# Reading side-chain replacements in a NapD minibinder

The target is the chaperone NapD from Alphaproteobacteria.

Target sequence: MDENIGVISSMIVQTRPEQMIEIETILASFPGIEISTNTPSGKIVVLMEAESDRQLADSMTKIGDIPGVLGVNLVFHHSENAQ

Starting minibinder sequence: SIIRFRVRIEAEYEDKDGNEENLDVVQTREIKALSDIMQAAEDVVEFAFSYVPPGATVKSTSPELEVDDDSEEGKYVYFKLKALIQALAASYLN

Co-folded model of the target and the binder:
């Protein structure tokens, strides 16, 4: 597998705590996602590797649309000149 | 091959008397394989935050790596650690 650095980002997905595990399951299906840890308050820390800023932005929009997601907070973002 | 990294967490907090105090926590970890990156980041942040009292304001989280600046593997490790450590630290404060 080519370890090309396209886009590497991390974000906190705030969820209703009672829906957190269900939402993690949905998140696990996103391309390039790695789920790190979560908190009792419903925060899920995710890393996302994407081919482009557009792919990342599209994924963030879809995550924000998941029922029970209260917010998506991008924490770190690094993009190479790959489009 | 072994990649060493260091995380410094600088935080400010208010003691019971209303005085501002500072906390400076430094932790070092080693990565033997790329598959270790996430666990290492989780371990160092969890341990470092055992020193941070409730209500602290984190000023910085600063990973520092011993890697070649130009290597693709080194850049990948650096940015992945930086992304993980910053998000993990943020999750502990809010």
């Amino acid at each position: 597998m080519d370890e090309n650095i396209g886009v590497i980002s991390s974000m906190i997905v705030q969820t209703r705590p009672e829906q957190m595990i269900e939402i993690e399951t949905i998140l696990a299906s996103f391309p390039g996602i790695e789920i790190s840890t979560n908190t009792p308050s419903g925060k899920i820390v995710v890393l996302m590797e994407a081919e482009s800023d557009r792919q990342l932005a599209d994924s963030m929009t879809k995550i924000g649309d998941i029922p029970g997601v209260l917010g998506v907070n991008l924490v770190f973002h690094h993009s190479e000149n790959a489009q | 091959s072994i990649i060493r990294f260091r995380v410094r967490i600088e935080a400010e907090y208010e003691d019971k008397d209303g005085n501002e105090e500072n906390l400076d926590v430094v932790q070092t970890r080693e990565i033997k394989a790329l598959s270790d990156i996430m666990q290492a980041a989780e371990d160092v942040v969890e341990f470092a935050f055992s020193y941070v009292p409730p209500g602290a304001t984190v000023k910085s989280t600063s990973p520092e790596l011993e890697v070649d600046d130009d290597s693709e593997e080194g850049k990948y490790v650096y940015f992945k650690l930086k992304a993980l450590i910053q998000a993990l630290a943020a999750s502990y404060l809010n």

All structures and binding changes here are computed predictions, not laboratory measurements.

## Round 1

Would ordering K75W+K80I+Q86R give you a better binder than the start? No, it is predicted to be far worse, with no reliable bound pose. On the binder's second helix, K80 forms a salt bridge with target E34, which isoleucine cannot keep. That loss may matter, but so may the bulkier W75 near target I5 or R86 near target V75 and F76.

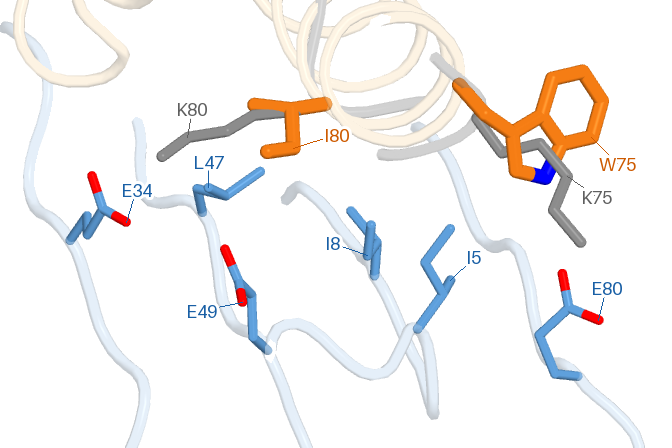
K80I and K75W overlaid on the starting pose near target I5, E34 and L47, with old side chains gray, new ones orange and target residues blue. Here and below, any dashes link polar atoms that lie close in one sampled model; the text follows the consensus of the predictions, so the two can differ.

## Round 2

What is the expected affinity change for F79S+A83V? A large decrease. Binder S79 gains a hydrogen bond to target H78 but loses phenylalanine's contact with target F76. Binder V83 keeps alanine's backbone hydrogen bond to target S10 while pressing against target I8, S9 and S10. These added contacts could reflect crowding, although either replacement may be responsible.

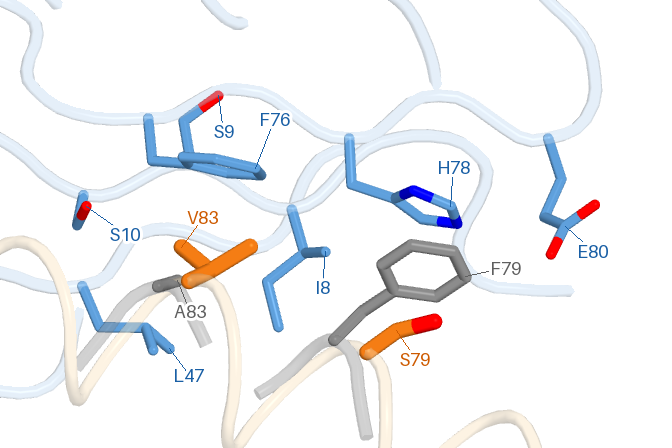
A83V and F79S beside target I8, S10, F76 and H78.

## Round 3

Does F79Y+A87L raise, lower or preserve predicted binding? It lowers it sharply. Binder Y79 trades target F76 for I5. Where binder A87 rests on target V75, leucine also reaches S10, M11, V45 and V46. Neighboring binder L88 loses target T37 and V45, suggesting that the added bulk displaces the helix.

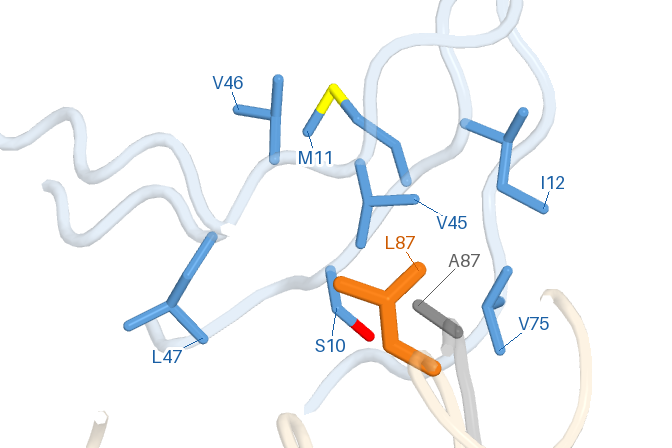
A87L among target S10, M11, V45 and V75.

## Round 4

Would A83R+Q86W make a better binder? No, the prediction is far worse, and no dependable complex emerges. Binder A83 sits close against target S10 and F76, while binder Q86 only skims target V75 and F76. There may be too little room for the larger side chains.

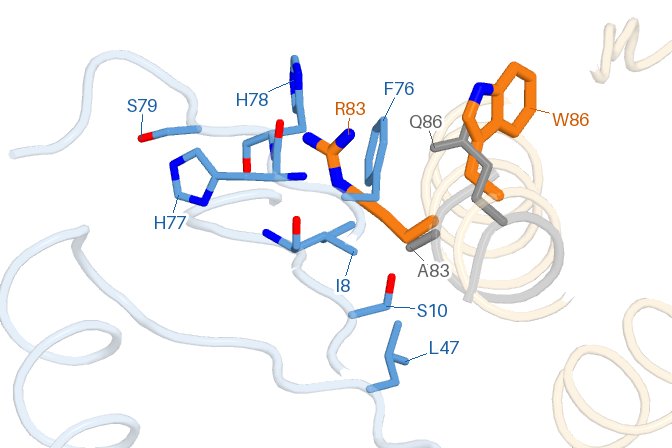
A83R and Q86W overlaid on the starting pose near target S10, F76 and H78.

## Round 5

How should affinity change with L23E+A83H+S91L? A large decrease is predicted, with the binder's placement uncertain. Binder L23 has no steady target contact, and binder S91 only brushes target I12, T39, K43 and V45. Histidine in the snug site of binder A83 is a plausible culprit, though it is not tested alone.

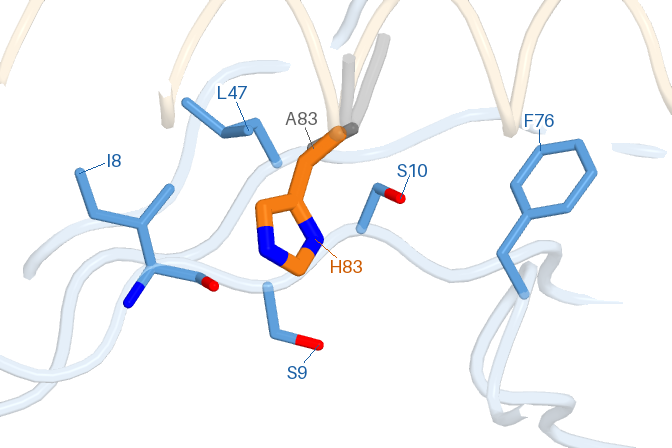
A83H beside target I8, S10 and F76.

## Round 6

Does A83Y+Q86V strengthen, weaken or preserve modelled binding? It weakens it greatly, leaving no trustworthy pose to inspect. Once more, a larger side chain replaces the binder's methyl group beside target S10 and F76. The accompanying replacements differ each time, so suspicion increasingly falls on binder position 83.

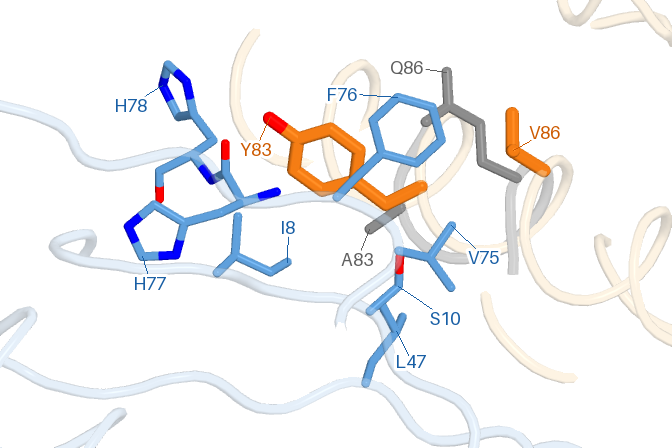
A83Y and Q86V near target S10, V75 and F76.

## Round 7

Would ordering F79L+S91A get you a better binder? No, it is predicted to be equivalent, so the start remains the current lead. Binder L79 retains target F76 and H78 and adds I5 and I8, while binder A91 keeps serine's faint contacts. An aromatic ring at binder position 79 appears dispensable.

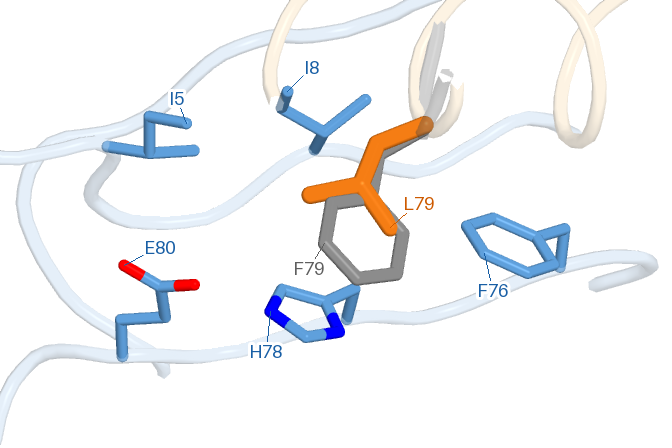
F79L among target I5, I8, F76 and H78.

## Round 8

What affinity change is expected from L88I+L93V? An increase, and this variant becomes the current lead. Binder L88 lies against target T37 and V45, whereas isoleucine, which branches nearer the backbone, only grazes them and S36. Neither residue at binder loop position 93 contacts the target steadily. The contacts do not explain the gain.

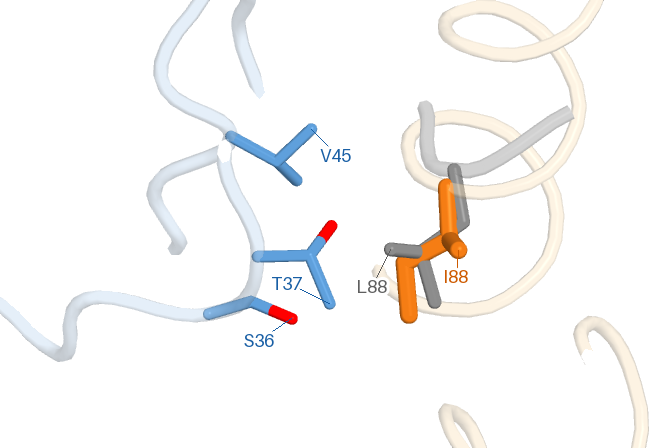
L88I beside target S36, T37 and V45.

## Round 9

Does E72D+F79D+I88L raise, lower or preserve computed binding? It raises it, so the current lead now carries E72D+F79D+L93V, with leucine restored at 88.

Binder L88 regains target T37 and V45, and binder S91 gains a backbone hydrogen bond to target K43. Binder D72 gives up slight contacts with target E3 and I5. Binder D79 keeps target H78 but loses F76 and brings its negative charge near target E80. The combination improves despite that likely repulsion, and no single replacement can take the credit.

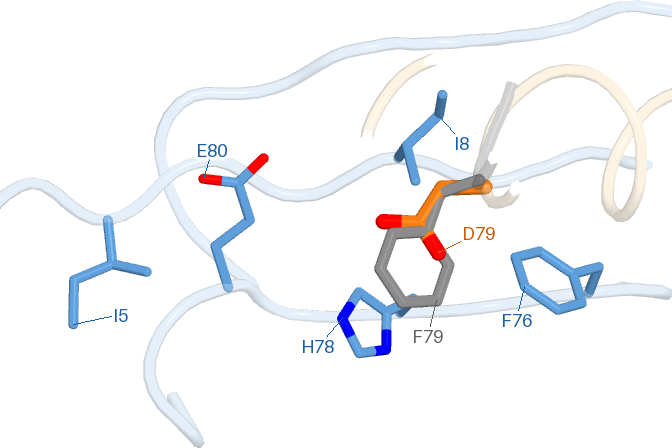
F79D near target F76, H78 and E80.

## Round 10

Would K82R+L84E+A87L improve on the current lead? No, predicted binding is far worse, with no settled pose. Binder K82, L84 and A87 rest on target F76, L47 and V75, respectively. Glutamate would put a charge against nonpolar target L47, and leucine at binder position 87 may repeat the crowding suspected in round 3.

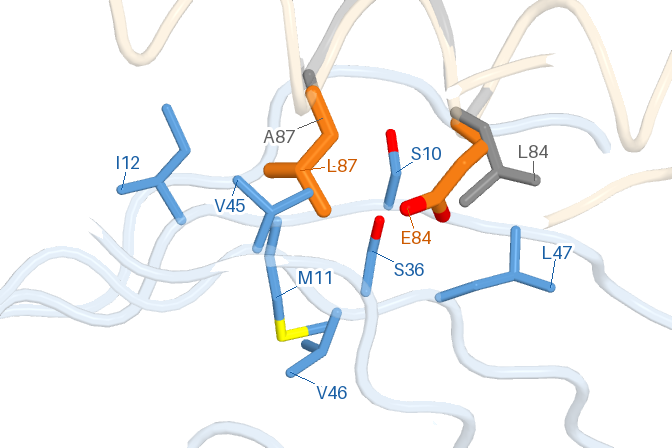
A87L and L84E overlaid on the current lead's pose near target S10, V45 and L47.

## Round 11

What happens to expected affinity with E42G+L84I+A90L? It falls steeply. On the binder's first helix, E42 hydrogen-bonds to target S36 and contacts T37, while glycine merely brushes target N38. Binder I84 still meets target L47, and binder L90 leans on target V75. The lost hydrogen bond and glycine's poor fit for helices are possible causes.

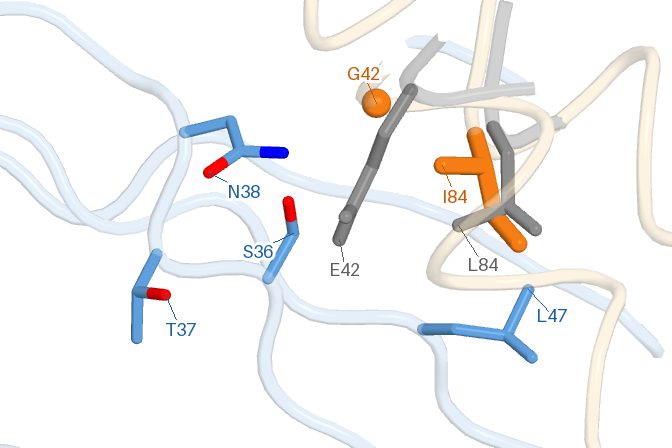
L84I and E42G near target S36, T37, N38 and L47.

## Round 12

Is predicted binding raised, lowered or preserved by E42Q+A83H? It is greatly lowered, and the complex cannot be placed reliably. Glutamine could in principle keep binder E42's hydrogen bond to target S36. Histidine at binder position 83, facing target S10 and F76, seems the likelier problem, as in round 5.

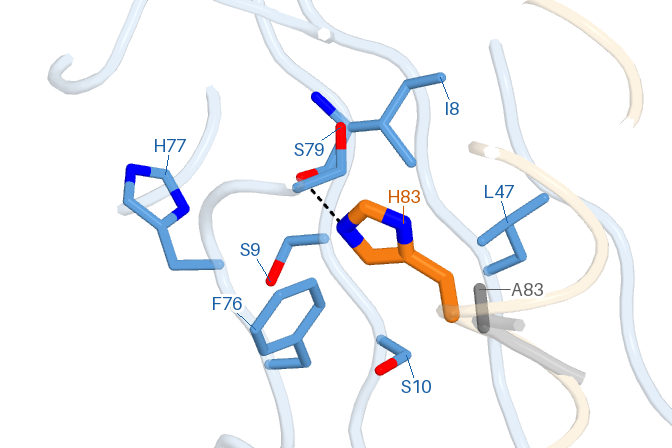
A83H near target S9, S10 and F76.

## Round 13

Would ordering Y76R+A87F give you a better binder? No, a much worse one is predicted, without a credible pose. Binder Y76 contacts target I8 and hydrogen-bonds to target E49. Arginine might pair with that glutamate but removes the ring, while phenylalanine may overfill binder A87's space beside target V75.

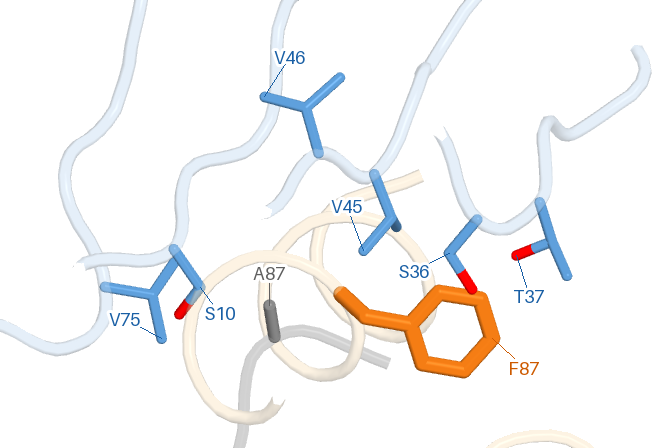
A87F overlaid on the current lead's pose near target S10, V45 and V75.

## Round 14

What is the expected affinity change for D79L+A83I? A large decrease. Binder L79 removes the charge near target E80 and reaches target I8. Binder I83 adds side-chain contacts with target I8, S10 and L47, but binder E42 and L88 both lose target T37. Since leucine at 79 is tolerated in round 7, the likelier explanation is that I83 shifts the binder.

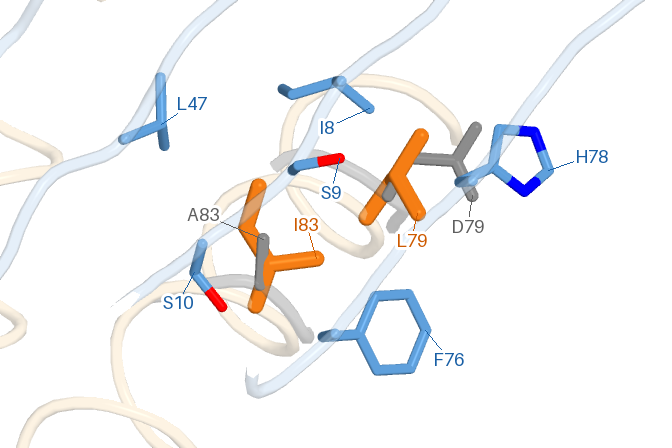
A83I and D79L among target I8, S10, L47 and H78.

## Round 15

Does D79N+L88I raise, lower or preserve modelled binding? It raises it, and both replacements enter the current lead. Binder N79 keeps the contact with target H78 without placing a negative charge near target E80. Binder I88 again sits only lightly on target T37 and V45. Relief of repulsion is a reasonable explanation, but isoleucine also features in the gain of round 8 and may contribute.

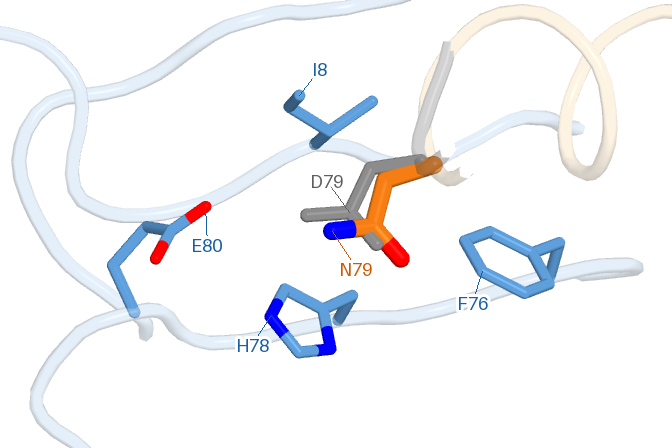
D79N beside target H78 and E80.

## Round 16

Would L84V+A90V be a better binder to order? No, it is predicted to bind about equally and is not kept. The smaller binder V84 still reaches target L47, and binder V90 firms up a faint contact with target I12. Binder M38 trades target I35 for L47. These modest nonpolar changes seem to be accommodated without benefit.

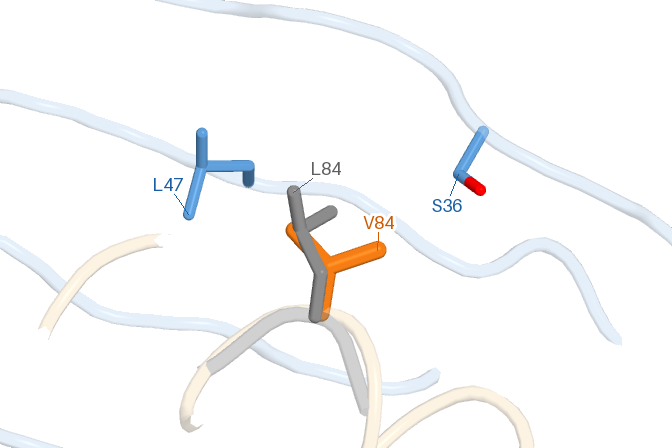
L84V near target S36 and L47.

## Round 17

How is affinity expected to change with M38Y+K80H? It drops substantially. Binder K80 forms salt bridges with target E34 and E49, whereas histidine, usually uncharged, offers a hydrogen bond to E49 in their place. Binder Y76 loses its hold on target E49, and binder Y38 lacks methionine's contact with target I35. Disrupted charge pairing would fit round 1 too, though neither round isolates it.

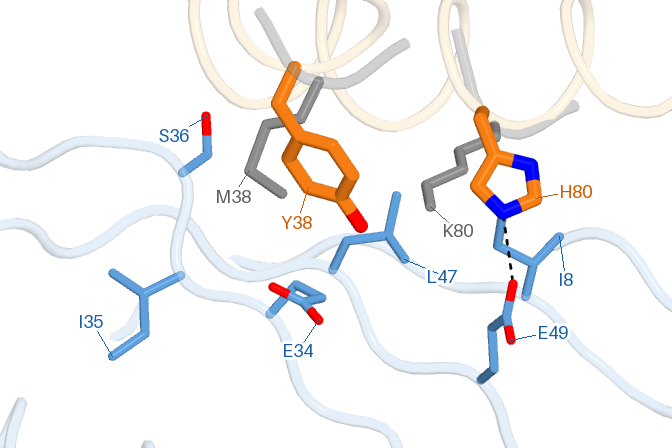
K80H and M38Y near target E34, I35, L47 and E49.

## Round 18

Does N79Y+Q86S strengthen, weaken or preserve predicted binding? It weakens it severely. Binder Y79 keeps target H78 and adds I5 and F76, while binder S86, like glutamine, only skims target V75 and F76. Farther along the helix, binder S91 loses its backbone hydrogen bond to target K43. Tyrosine may shift the helix, but the contacts do not clearly account for so large a fall.

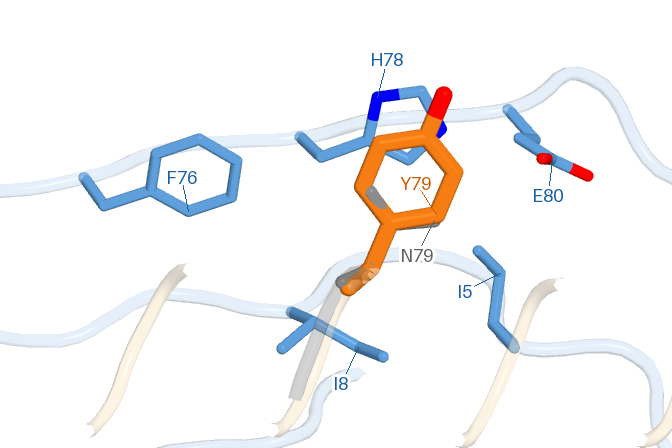
N79Y among target I5, F76 and H78.

## Round 19

Would ordering K82R+S91L give you a better binder than you have now? No, an equivalent one is predicted, and the current lead stays. Binder R82 keeps lysine's contact with target F76. Binder L91 nestles among target I12, T37, T39, K43 and V45, but the backbone hydrogen bonds from binder positions 91 and 93 to target K43 disappear. The gains and losses may cancel.

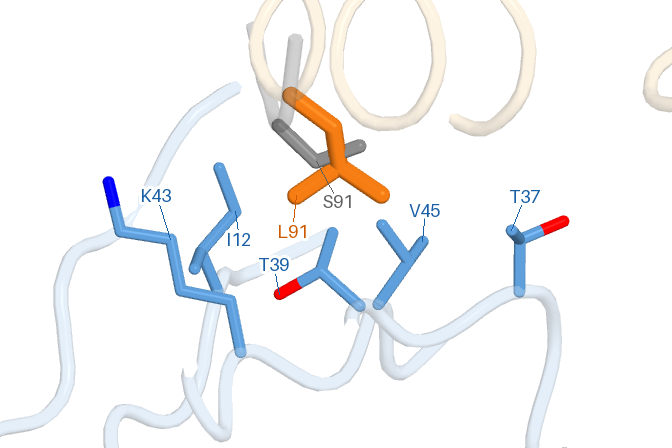
S91L among target I12, T39, K43 and V45.

## The best design and what NapD asks of a binder

The best design is the variant from round 15. It differs from the start by E72D+F79N+L88I+L93V and is predicted to bind far better, with a confidently modelled interface.

Final sequence: SIIRFRVRIEAEYEDKDGNEENLDVVQTREIKALSDIMQAAEDVVEFAFSYVPPGATVKSTSPELEVDDDSDEGKYVYNKLKALIQAIAASYVN

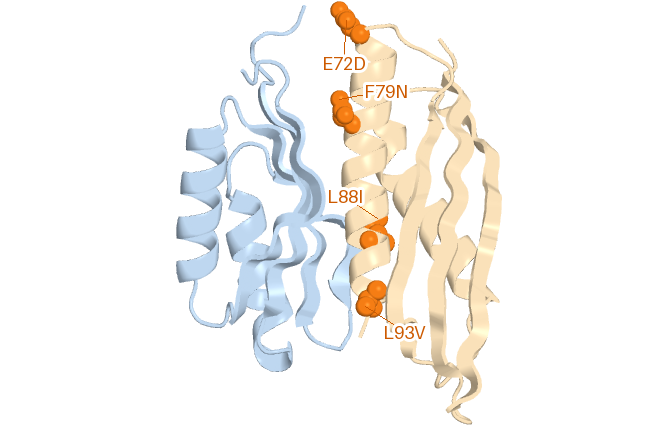
The whole final complex, with the target pale blue, the binder pale orange and side chains that differ from the start as orange spheres.

The predictions favor a binder whose second helix lies close against NapD's strands. That means alanine at binder positions 83 and 87, facing target S10, F76 and V75. Every variant that enlarges either fares far worse, although always alongside other replacements. Between them, binder position 84 suits a nonpolar side chain such as leucine or valine against target L47.

Around this center, the favored designs keep their polar partners. Binder K80 pairs with target E34 and E49, binder Y76 hydrogen-bonds to target E49, and binder E42 to target S36. Binder S91 and V93 make backbone hydrogen bonds with target K43. Binder M38 covers target E34 through S36, and lysine or arginine at binder position 82 lies along target F76.

The best predicted combination has neutral asparagine at binder position 79, beside target H78 and E80, and isoleucine at 88. The predictions argue against bulk at binder positions 83 and 87 and, more tentatively, against tyrosine at 79, a charge at 84, glycine at 42 and loss of lysine at 80. On this surface, they favor a close fit and matched charges over simply adding contacts.